User: The target is a deazaflavin-dependent oxidoreductase of the nitroreductase family, from Crossiella.

Target sequence: MTYLSSANAAERTLTLAAGPERPKLTYHTDGDRLVVFAAVGGAPQHPNWFHEVLTHPEVTVELDGETFPAVAAVTTGPERYRIWSTAVRRTPALAEYQVRAGARTIPVITLRRREV

Starting minibinder: QEIYSEEAFLRAAELWARRNPGGPVAAMAQSLLAVRAAAEDDDDDDPEERRERKRHYRRLLRLFRRQLRRLQ

Structure prediction before any mutation:
């Protein structure tokens, strides 16, 4: 096993299994929850996997060689604002994605591991 | 088609972010304000990193003004 450098710490990814979709997503953390963004580089339309999450919030996460069930939740209001602001400070590209997305507000989604 | 001073634009963005936190304009304003705050933070920074944060802020401000005009 090889420890990855500080470059790996700057961008961490997980694979989210949501119905037929398996996007590889940059993630952040918020307490015991993982956080992902339906950013698609600022594309003007929500990705298909976001719609899958809305319909079926019970998803599967692959992270660091582990696979586990999780519950997805779309954040709104002050919770979204707090998480987004923190995320932009760490990953400034998110700000550009939101500007590029125009009329689309980029969803901010928490993933909470289901009890084992 | 109006040209806003940066100060007036930022004031409007702050008000919009507080009044309509769920909309796309609020999300853009919130993002701009966060990047501006990071660009103003001078603690123990490499001078080149400081310059990069300021350049990023200015680029984002230009993009936001352009997008706002397109949404109007």
């Amino acid at each position: 096993m090889t420890y990855l450098s500080s470059a790996n710490a700057a961008e961490r990814t997980l694979t989210l299994a949501a119905g037929p979709e398996r996007p590889k997503l940059t993630y952040h953390t918020d307490g015991d929850r993982l956080v992902v963004f339906a950013a698609v580089g600022g594309a003007p339309q929500h990705p298909n996997w976001f719609h899958e999450v809305l319909t079926h919030p019970e998803v599967t996460v692959e992270l660091d060689g582990e696979t586990f069930p999780a519950v997805a939740a779309v954040t709104t209001g002050p919770e979204r604002y707090r998480i987004w602001s923190t995320a932009v400070r760490r990953t400034p590209a998110l700000a550009e994605y939101q500007v590029r997305a125009g009329a689309r507000t980029i969803p901010v989604i928490t993933l909470r591991r289901r009890e084992v | 088609q109006e040209i806003y001073s940066e100060e007036a634009f930022l004031r409007a963005a702050e008000l919009w972010a507080r009044r309509n936190p769920g909309g796309p304009v609020a999300a853009m304003a919130q993002s701009l304000l966060a990047v501006r705050a990071a660009a103003e933070d001078d603690d123990d920074d490499d001078p080149e990193e400081r310059r990069e944060r300021k350049r990023h802020y200015r680029r984002l401000l230009r993009l936001f003004r352009r997008q706002l005009r397109r949404l109007q």

Every structure and binding effect discussed here is a computational prediction, not a measurement.

In the first round, would swapping the starting binder for the G22K/L60E variant improve binding?

Reply: No, it is a predicted setback. In the parent, G22 makes a backbone hydrogen bond to target T105, and L60 rests against target A95, E96 and V99. The variant cannot be placed reliably. A glutamate beside target E96 may be repelled, but either mutation could be responsible.

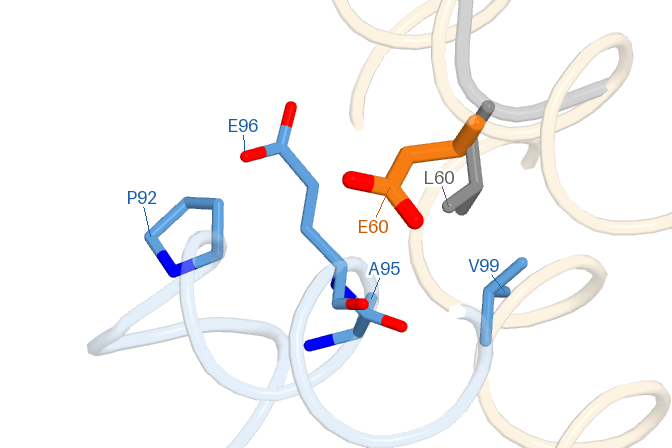
L60E is laid onto the parent's pose, with the old side chain gray, the new one orange and target P92, A95, E96 and V99 blue. Throughout, dashed lines are the polar contacts of just the one model drawn; the text follows the consensus of the predictions, so the two can differ.

User: What does A34L do to affinity for the target?

Reply: It raises predicted affinity greatly, and this variant becomes the parent. On the binder's second helix, A34 contacts only target V88, whereas leucine reaches both S85 and V88. Binder L63 also gains contact with target R100. The larger nonpolar side chain probably covers surface that alanine leaves open.

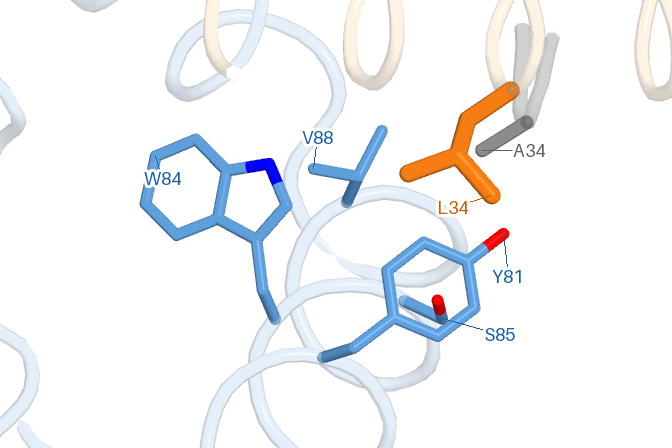
A34L is shown with target Y81, W84, S85 and V88.

User: Does L60F reduce the binder's affinity?

Reply: Yes, computed affinity falls sharply, so leucine stays. From the binder's third helix, L60 nestles against target A95, E96 and V99, and with phenylalanine no dependable binding arrangement emerges. Both are hydrophobic, which suggests that the ring is the wrong size or shape.

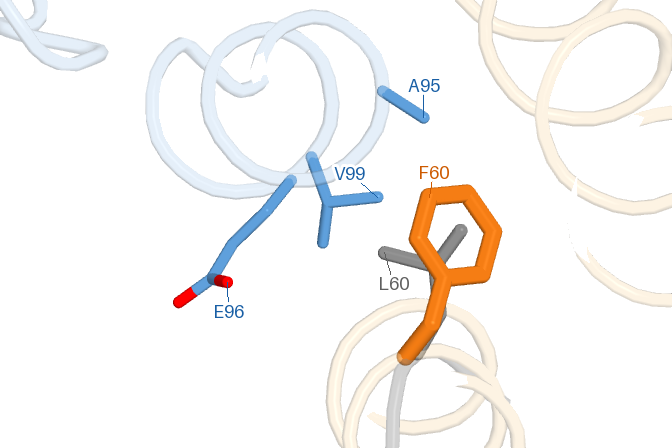
L60F is shown with target A95, E96 and V99.

User: Does L60I/F64L outperform the parent at binding?

Reply: No, it is predicted to underperform badly. Binder L60 holds the target patch around A95, while F64 only grazes target V99. The variant's placement is uncertain, so its contacts cannot be read. Isoleucine branches closer to the backbone and may fit less well, though F64L could also contribute.

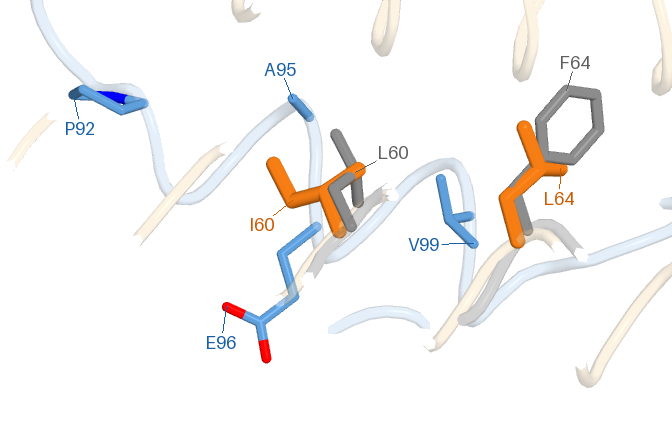
L60I/F64L appears beside target P92, A95, E96 and V99.

User: Is it correct to say that L63N/Q67P binds better than the parent?

Reply: Incorrect; its modelled binding is far worse. Binder L63 lies against target V99 and R100, and binder Q67 hydrogen-bonds to the backbone of both. The variant finds no convincing position. Asparagine offers less nonpolar surface, while proline cannot donate those bonds and tends to break helices, so either could hurt.

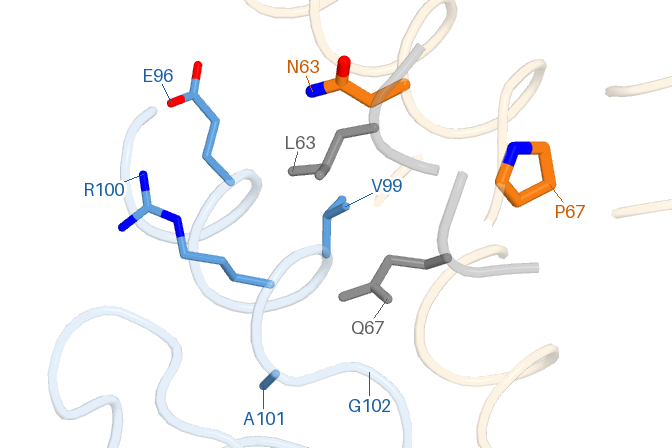
L63N/Q67P is shown with target E96, V99, R100, A101 and G102.

User: Could R59L/F64Y boost binding?

Reply: No, it is expected to weaken binding greatly. Binder R59 forms a salt bridge with target E96, whereas leucine makes no lasting contact. Binder position 64 only skims target V99 with either ring. Losing the charge pair is the likelier cause, although this round does not isolate it.

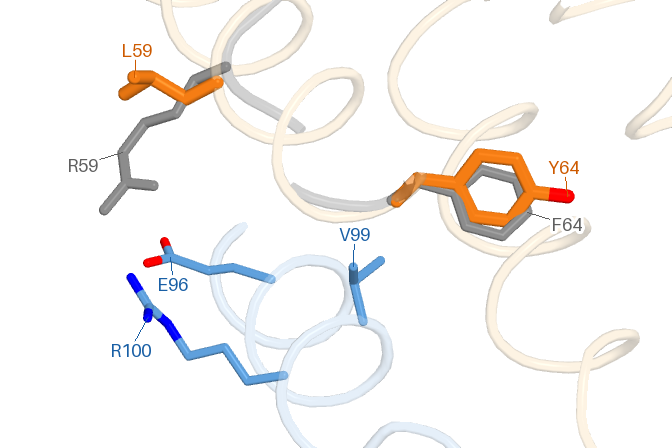
R59L/F64Y is shown with target E96, V99 and R100.

User: Would replacing the parent with V35A/D42E improve our binder?

Reply: No, the prediction is a large setback. Binder V35 brushes target V88 and A95, and alanine loses even that. Binder loop position 42 has no stable contact either way. Binder H56 gains a hydrogen bond to the backbone of target P92, but L63 comes away from target V99 and R100. Valine may help seat the helices, though the two mutations cannot be separated.

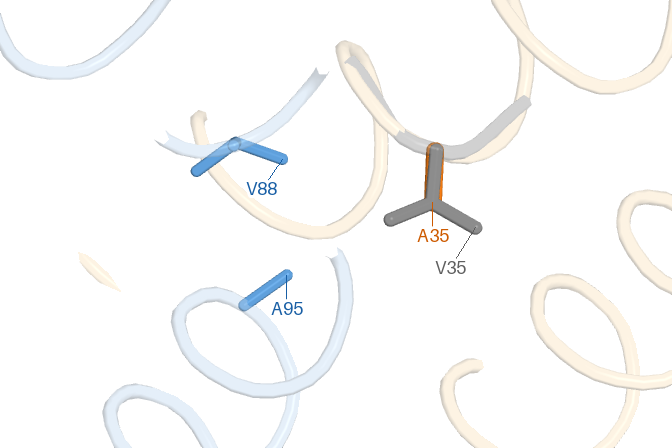
V35A appears beside target V88 and A95.

User: What does S31T/V35Q do to affinity?

Reply: It reduces predicted affinity sharply. Binder S31 hydrogen-bonds to target W84 and touches A95, and threonine keeps both while adding target Q98. Binder Q35 meets target A95 more fully than valine does, while binder L63 loses target R100. These mostly preserved contacts do not explain so large a drop.

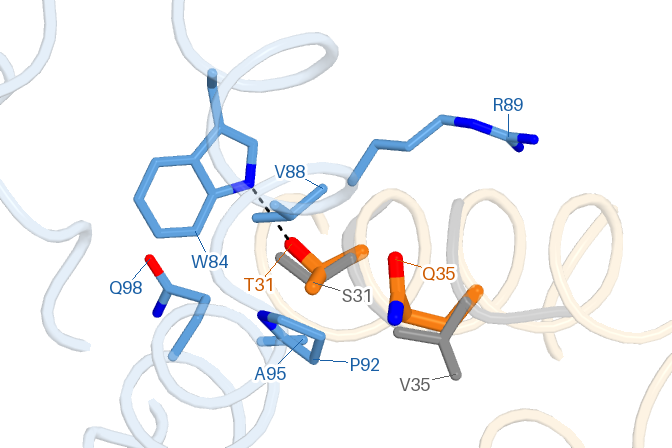
S31T/V35Q is shown with target W84, V88, R89, P92, A95 and Q98.

User: Does S31W/H56K reduce affinity?

Reply: Yes, modelled affinity drops steeply. In the parent, S31 bonds to target W84 and H56 leans on target P92, but the variant has no trustworthy placement. Tryptophan may be too bulky for the space serine occupies, though the lysine may share the blame.

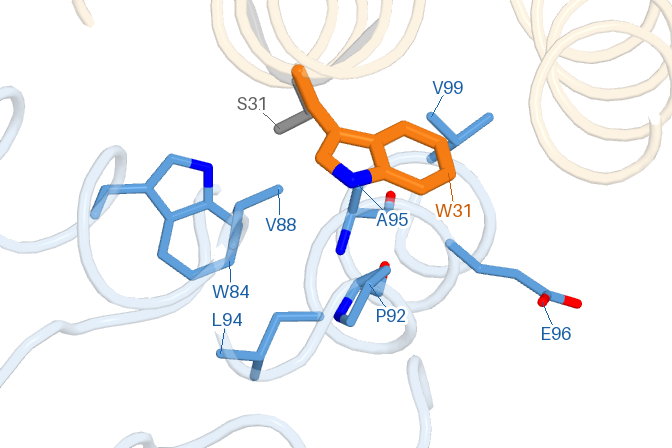
S31W is laid onto the parent's pose, near target W84, V88, P92 and A95.

User: Does P24Q/Q67L outperform the parent?

Reply: No, it is predicted to underperform by a wide margin. Binder P24 touches target A103, and Q67 bonds to the target backbone at V99 and R100. No reliable complex emerges for the variant. Leucine's side chain cannot make those bonds, and glutamine lacks proline's rigidity, so both mutations plausibly cost something.

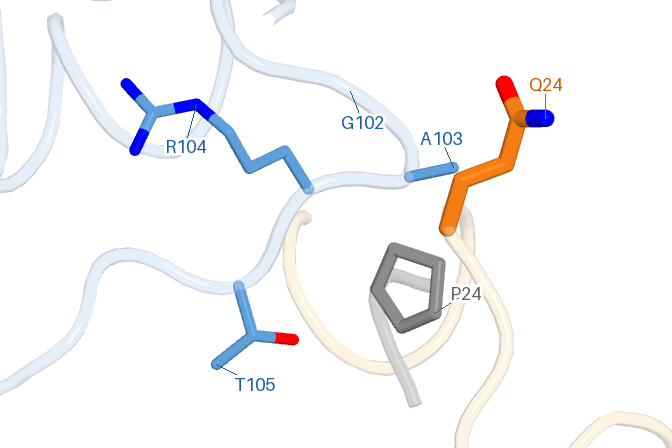
P24Q is shown with target G102, A103, R104 and T105.

User: Is it correct that Q30V binds better than the parent?

Reply: Incorrect; its computed binding is worse. Binder position 30 lies against target Y81 as either glutamine or valine, so the contacts do not explain the loss. Valine's shorter reach or weaker preference for helices might matter.

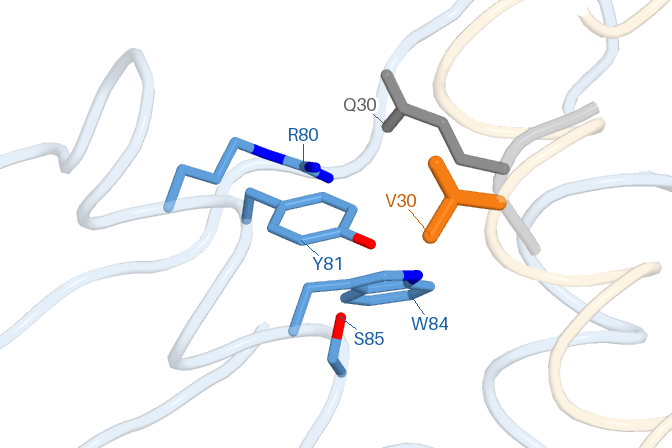
Q30V appears beside target R80, Y81, W84 and S85.

User: Could I3S/A38M boost binding?

Reply: Yes, it is predicted to boost binding, and it becomes the parent, with A34L retained. Binder A38 has no steady partner, but methionine extends from the second helix to target Y3, R89 and P92. Binder E52 also gains contact with target Y3 and L4, including a hydrogen bond to the L4 backbone. Binder position 3 has no lasting contact before or after, so A38M is the likelier contributor, though it is not tested alone.

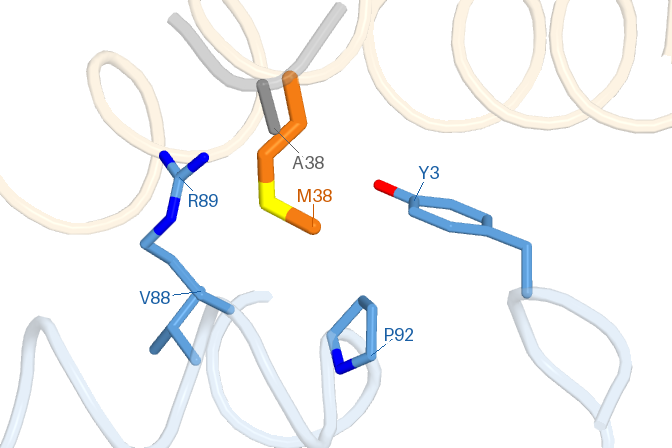
A38M is shown with target Y3, V88, R89 and P92.

User: Would swapping this parent for A27I/Q30M be an improvement?

Reply: No, it is a predicted setback. Binder position 27 keeps target Q98, position 30 keeps target Y81, and both add target W84. However, the hydrogen bond that Q30 makes to the Y81 backbone in this parent disappears. Binder M38 also loses target P92, and E52 loses target Y3 and its bond to L4. The added bulk may shift the binder.

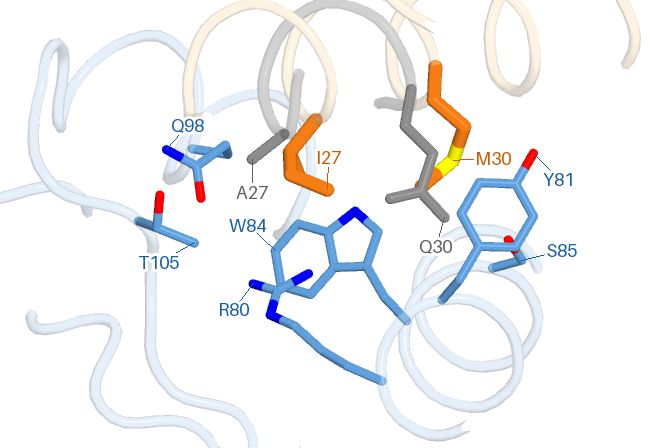
A27I/Q30M is shown with target Y81, W84, Q98 and nearby residues.

User: What does M38F do to affinity?

Reply: It greatly reduces computed affinity. Phenylalanine keeps target R89 and picks up V88, but gives up Y3 and P92. Binder E52 loses its hold on target Y3 and L4 too. Flexible methionine may settle against the target's N-terminal segment in a way that a rigid ring cannot.

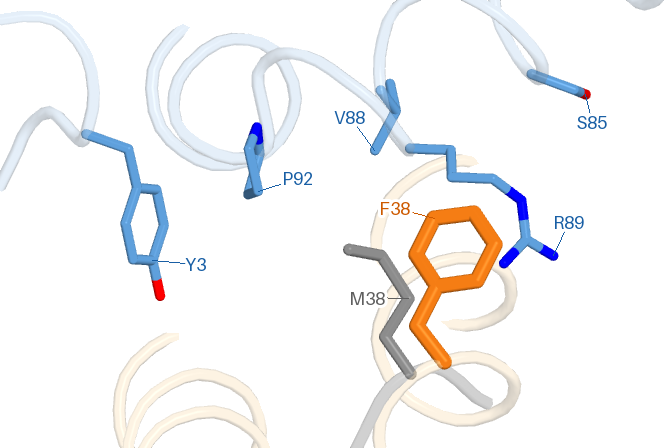
M38F appears beside target Y3, S85, V88, R89 and P92.

User: Does Q30S/E49I reduce affinity?

Reply: Yes, predicted affinity decreases. Serine scarcely reaches target Y81 and lacks glutamine's bond to its backbone, while isoleucine loses binder E49's faint contact with target M1, T2 and Y3. Binder A27 gains target T105, but M38 and E52 both lose target Y3, and the bond to target L4 goes. Either mutation could lie behind this loosening.

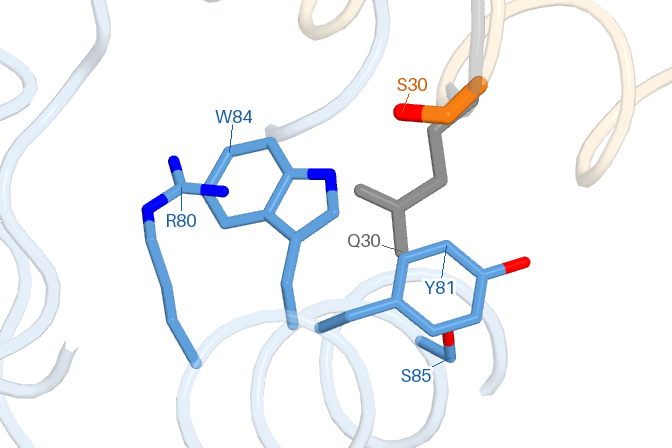
Q30S is shown with target R80, Y81, W84 and S85.

User: Does L34D/V35P outperform the parent?

Reply: No, it is expected to underperform severely. Binder L34 covers target S85 and V88, with V35 lightly touching target Y3, V88 and A95. The variant cannot be positioned with confidence. Aspartate would put a charge against nonpolar V88, and proline probably distorts the second helix.

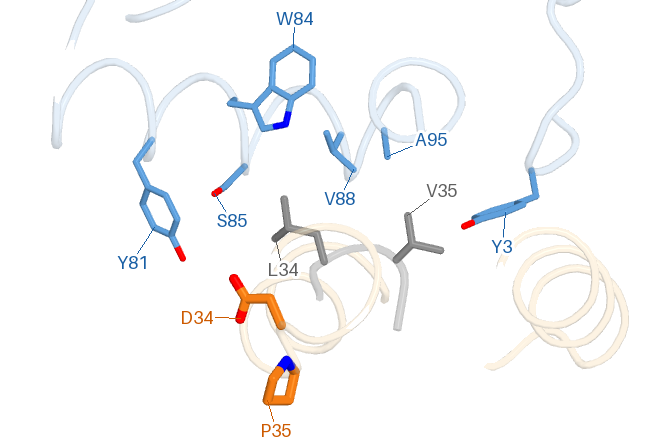
L34D/V35P is laid onto the parent's pose, near target Y3, S85, V88 and A95.

User: Is it correct to say that V35I beats the parent?

Reply: Incorrect; predicted binding is on par, so the parent keeps valine. Isoleucine replaces valine's glancing contacts with firmer ones to target P92 and A95. There seems to be room for the extra carbon, but no net benefit from it.

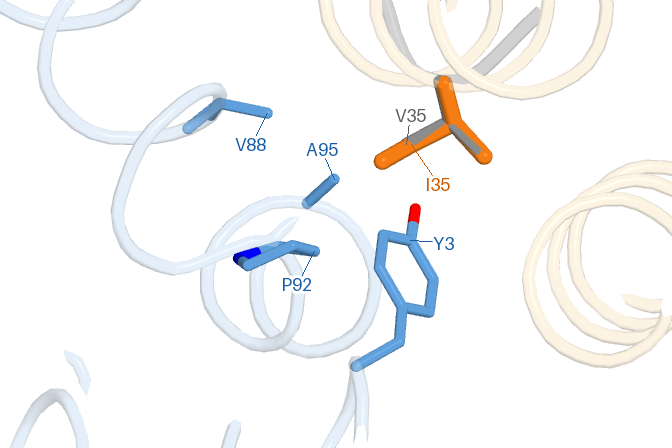
V35I is shown with target Y3, V88, P92 and A95.

User: Could R59M strengthen binding?

Reply: No, modelled binding weakens. Methionine still touches target E96 but cannot form arginine's salt bridge. Binder A27 gains target T105 and M38 gains target V88, yet M38 and E52 lose target Y3, and E52 no longer bonds to target L4. Together with the R59L/F64Y round, this suggests that the positive charge matters.

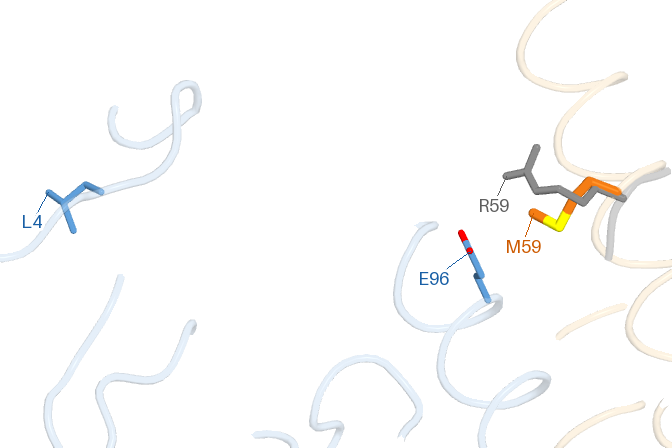
R59M appears beside target L4 and E96.

User: Which design is best overall?

Reply: The one carrying I3S/A34L/A38M, which is predicted to bind far better than the start and has a confidently modelled interface.

Final sequence: QESYSEEAFLRAAELWARRNPGGPVAAMAQSLLLVRAMAEDDDDDDPEERRERKRHYRRLLRLFRRQLRRLQ

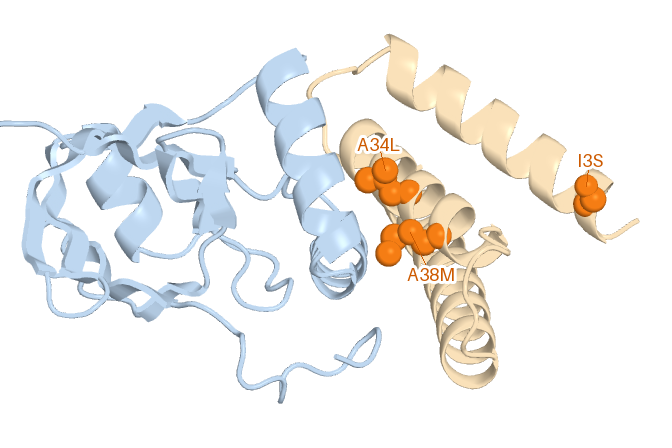
The whole final complex shows the target in pale blue and the binder in pale orange, with the I3S/A34L/A38M side chains as orange spheres.

User: What does this target want from a binder?

Reply: The predictions favor nonpolar side chains of particular shapes, supported by a few polar anchors. On the binder's second helix, they favor leucine at 34 against target S85 and V88, and flexible methionine at 38 reaching target Y3, R89 and P92. Small S31 bonds to target W84, Q30 bonds to the backbone of target Y81, and P24, A27 and M28 cover target Q98, V99, G102 and A103.

On the third helix, they favor leucine at 60 against target A95, E96 and V99, and a positive charge at 59 for target E96. Binder L63 and Q67 hold target V99 and R100, while E52, R53 and H56 engage the target's N-terminal segment.

They argue against phenylalanine at binder position 38 or 60, and against replacing Q30 or R59. Less certainly, because the evidence comes from paired mutations, they disfavor acidic residues at 34 or 60, extra bulk at 31, and new prolines within the helices. Extra contacts alone do not ensure better predicted binding, especially when existing ones are lost.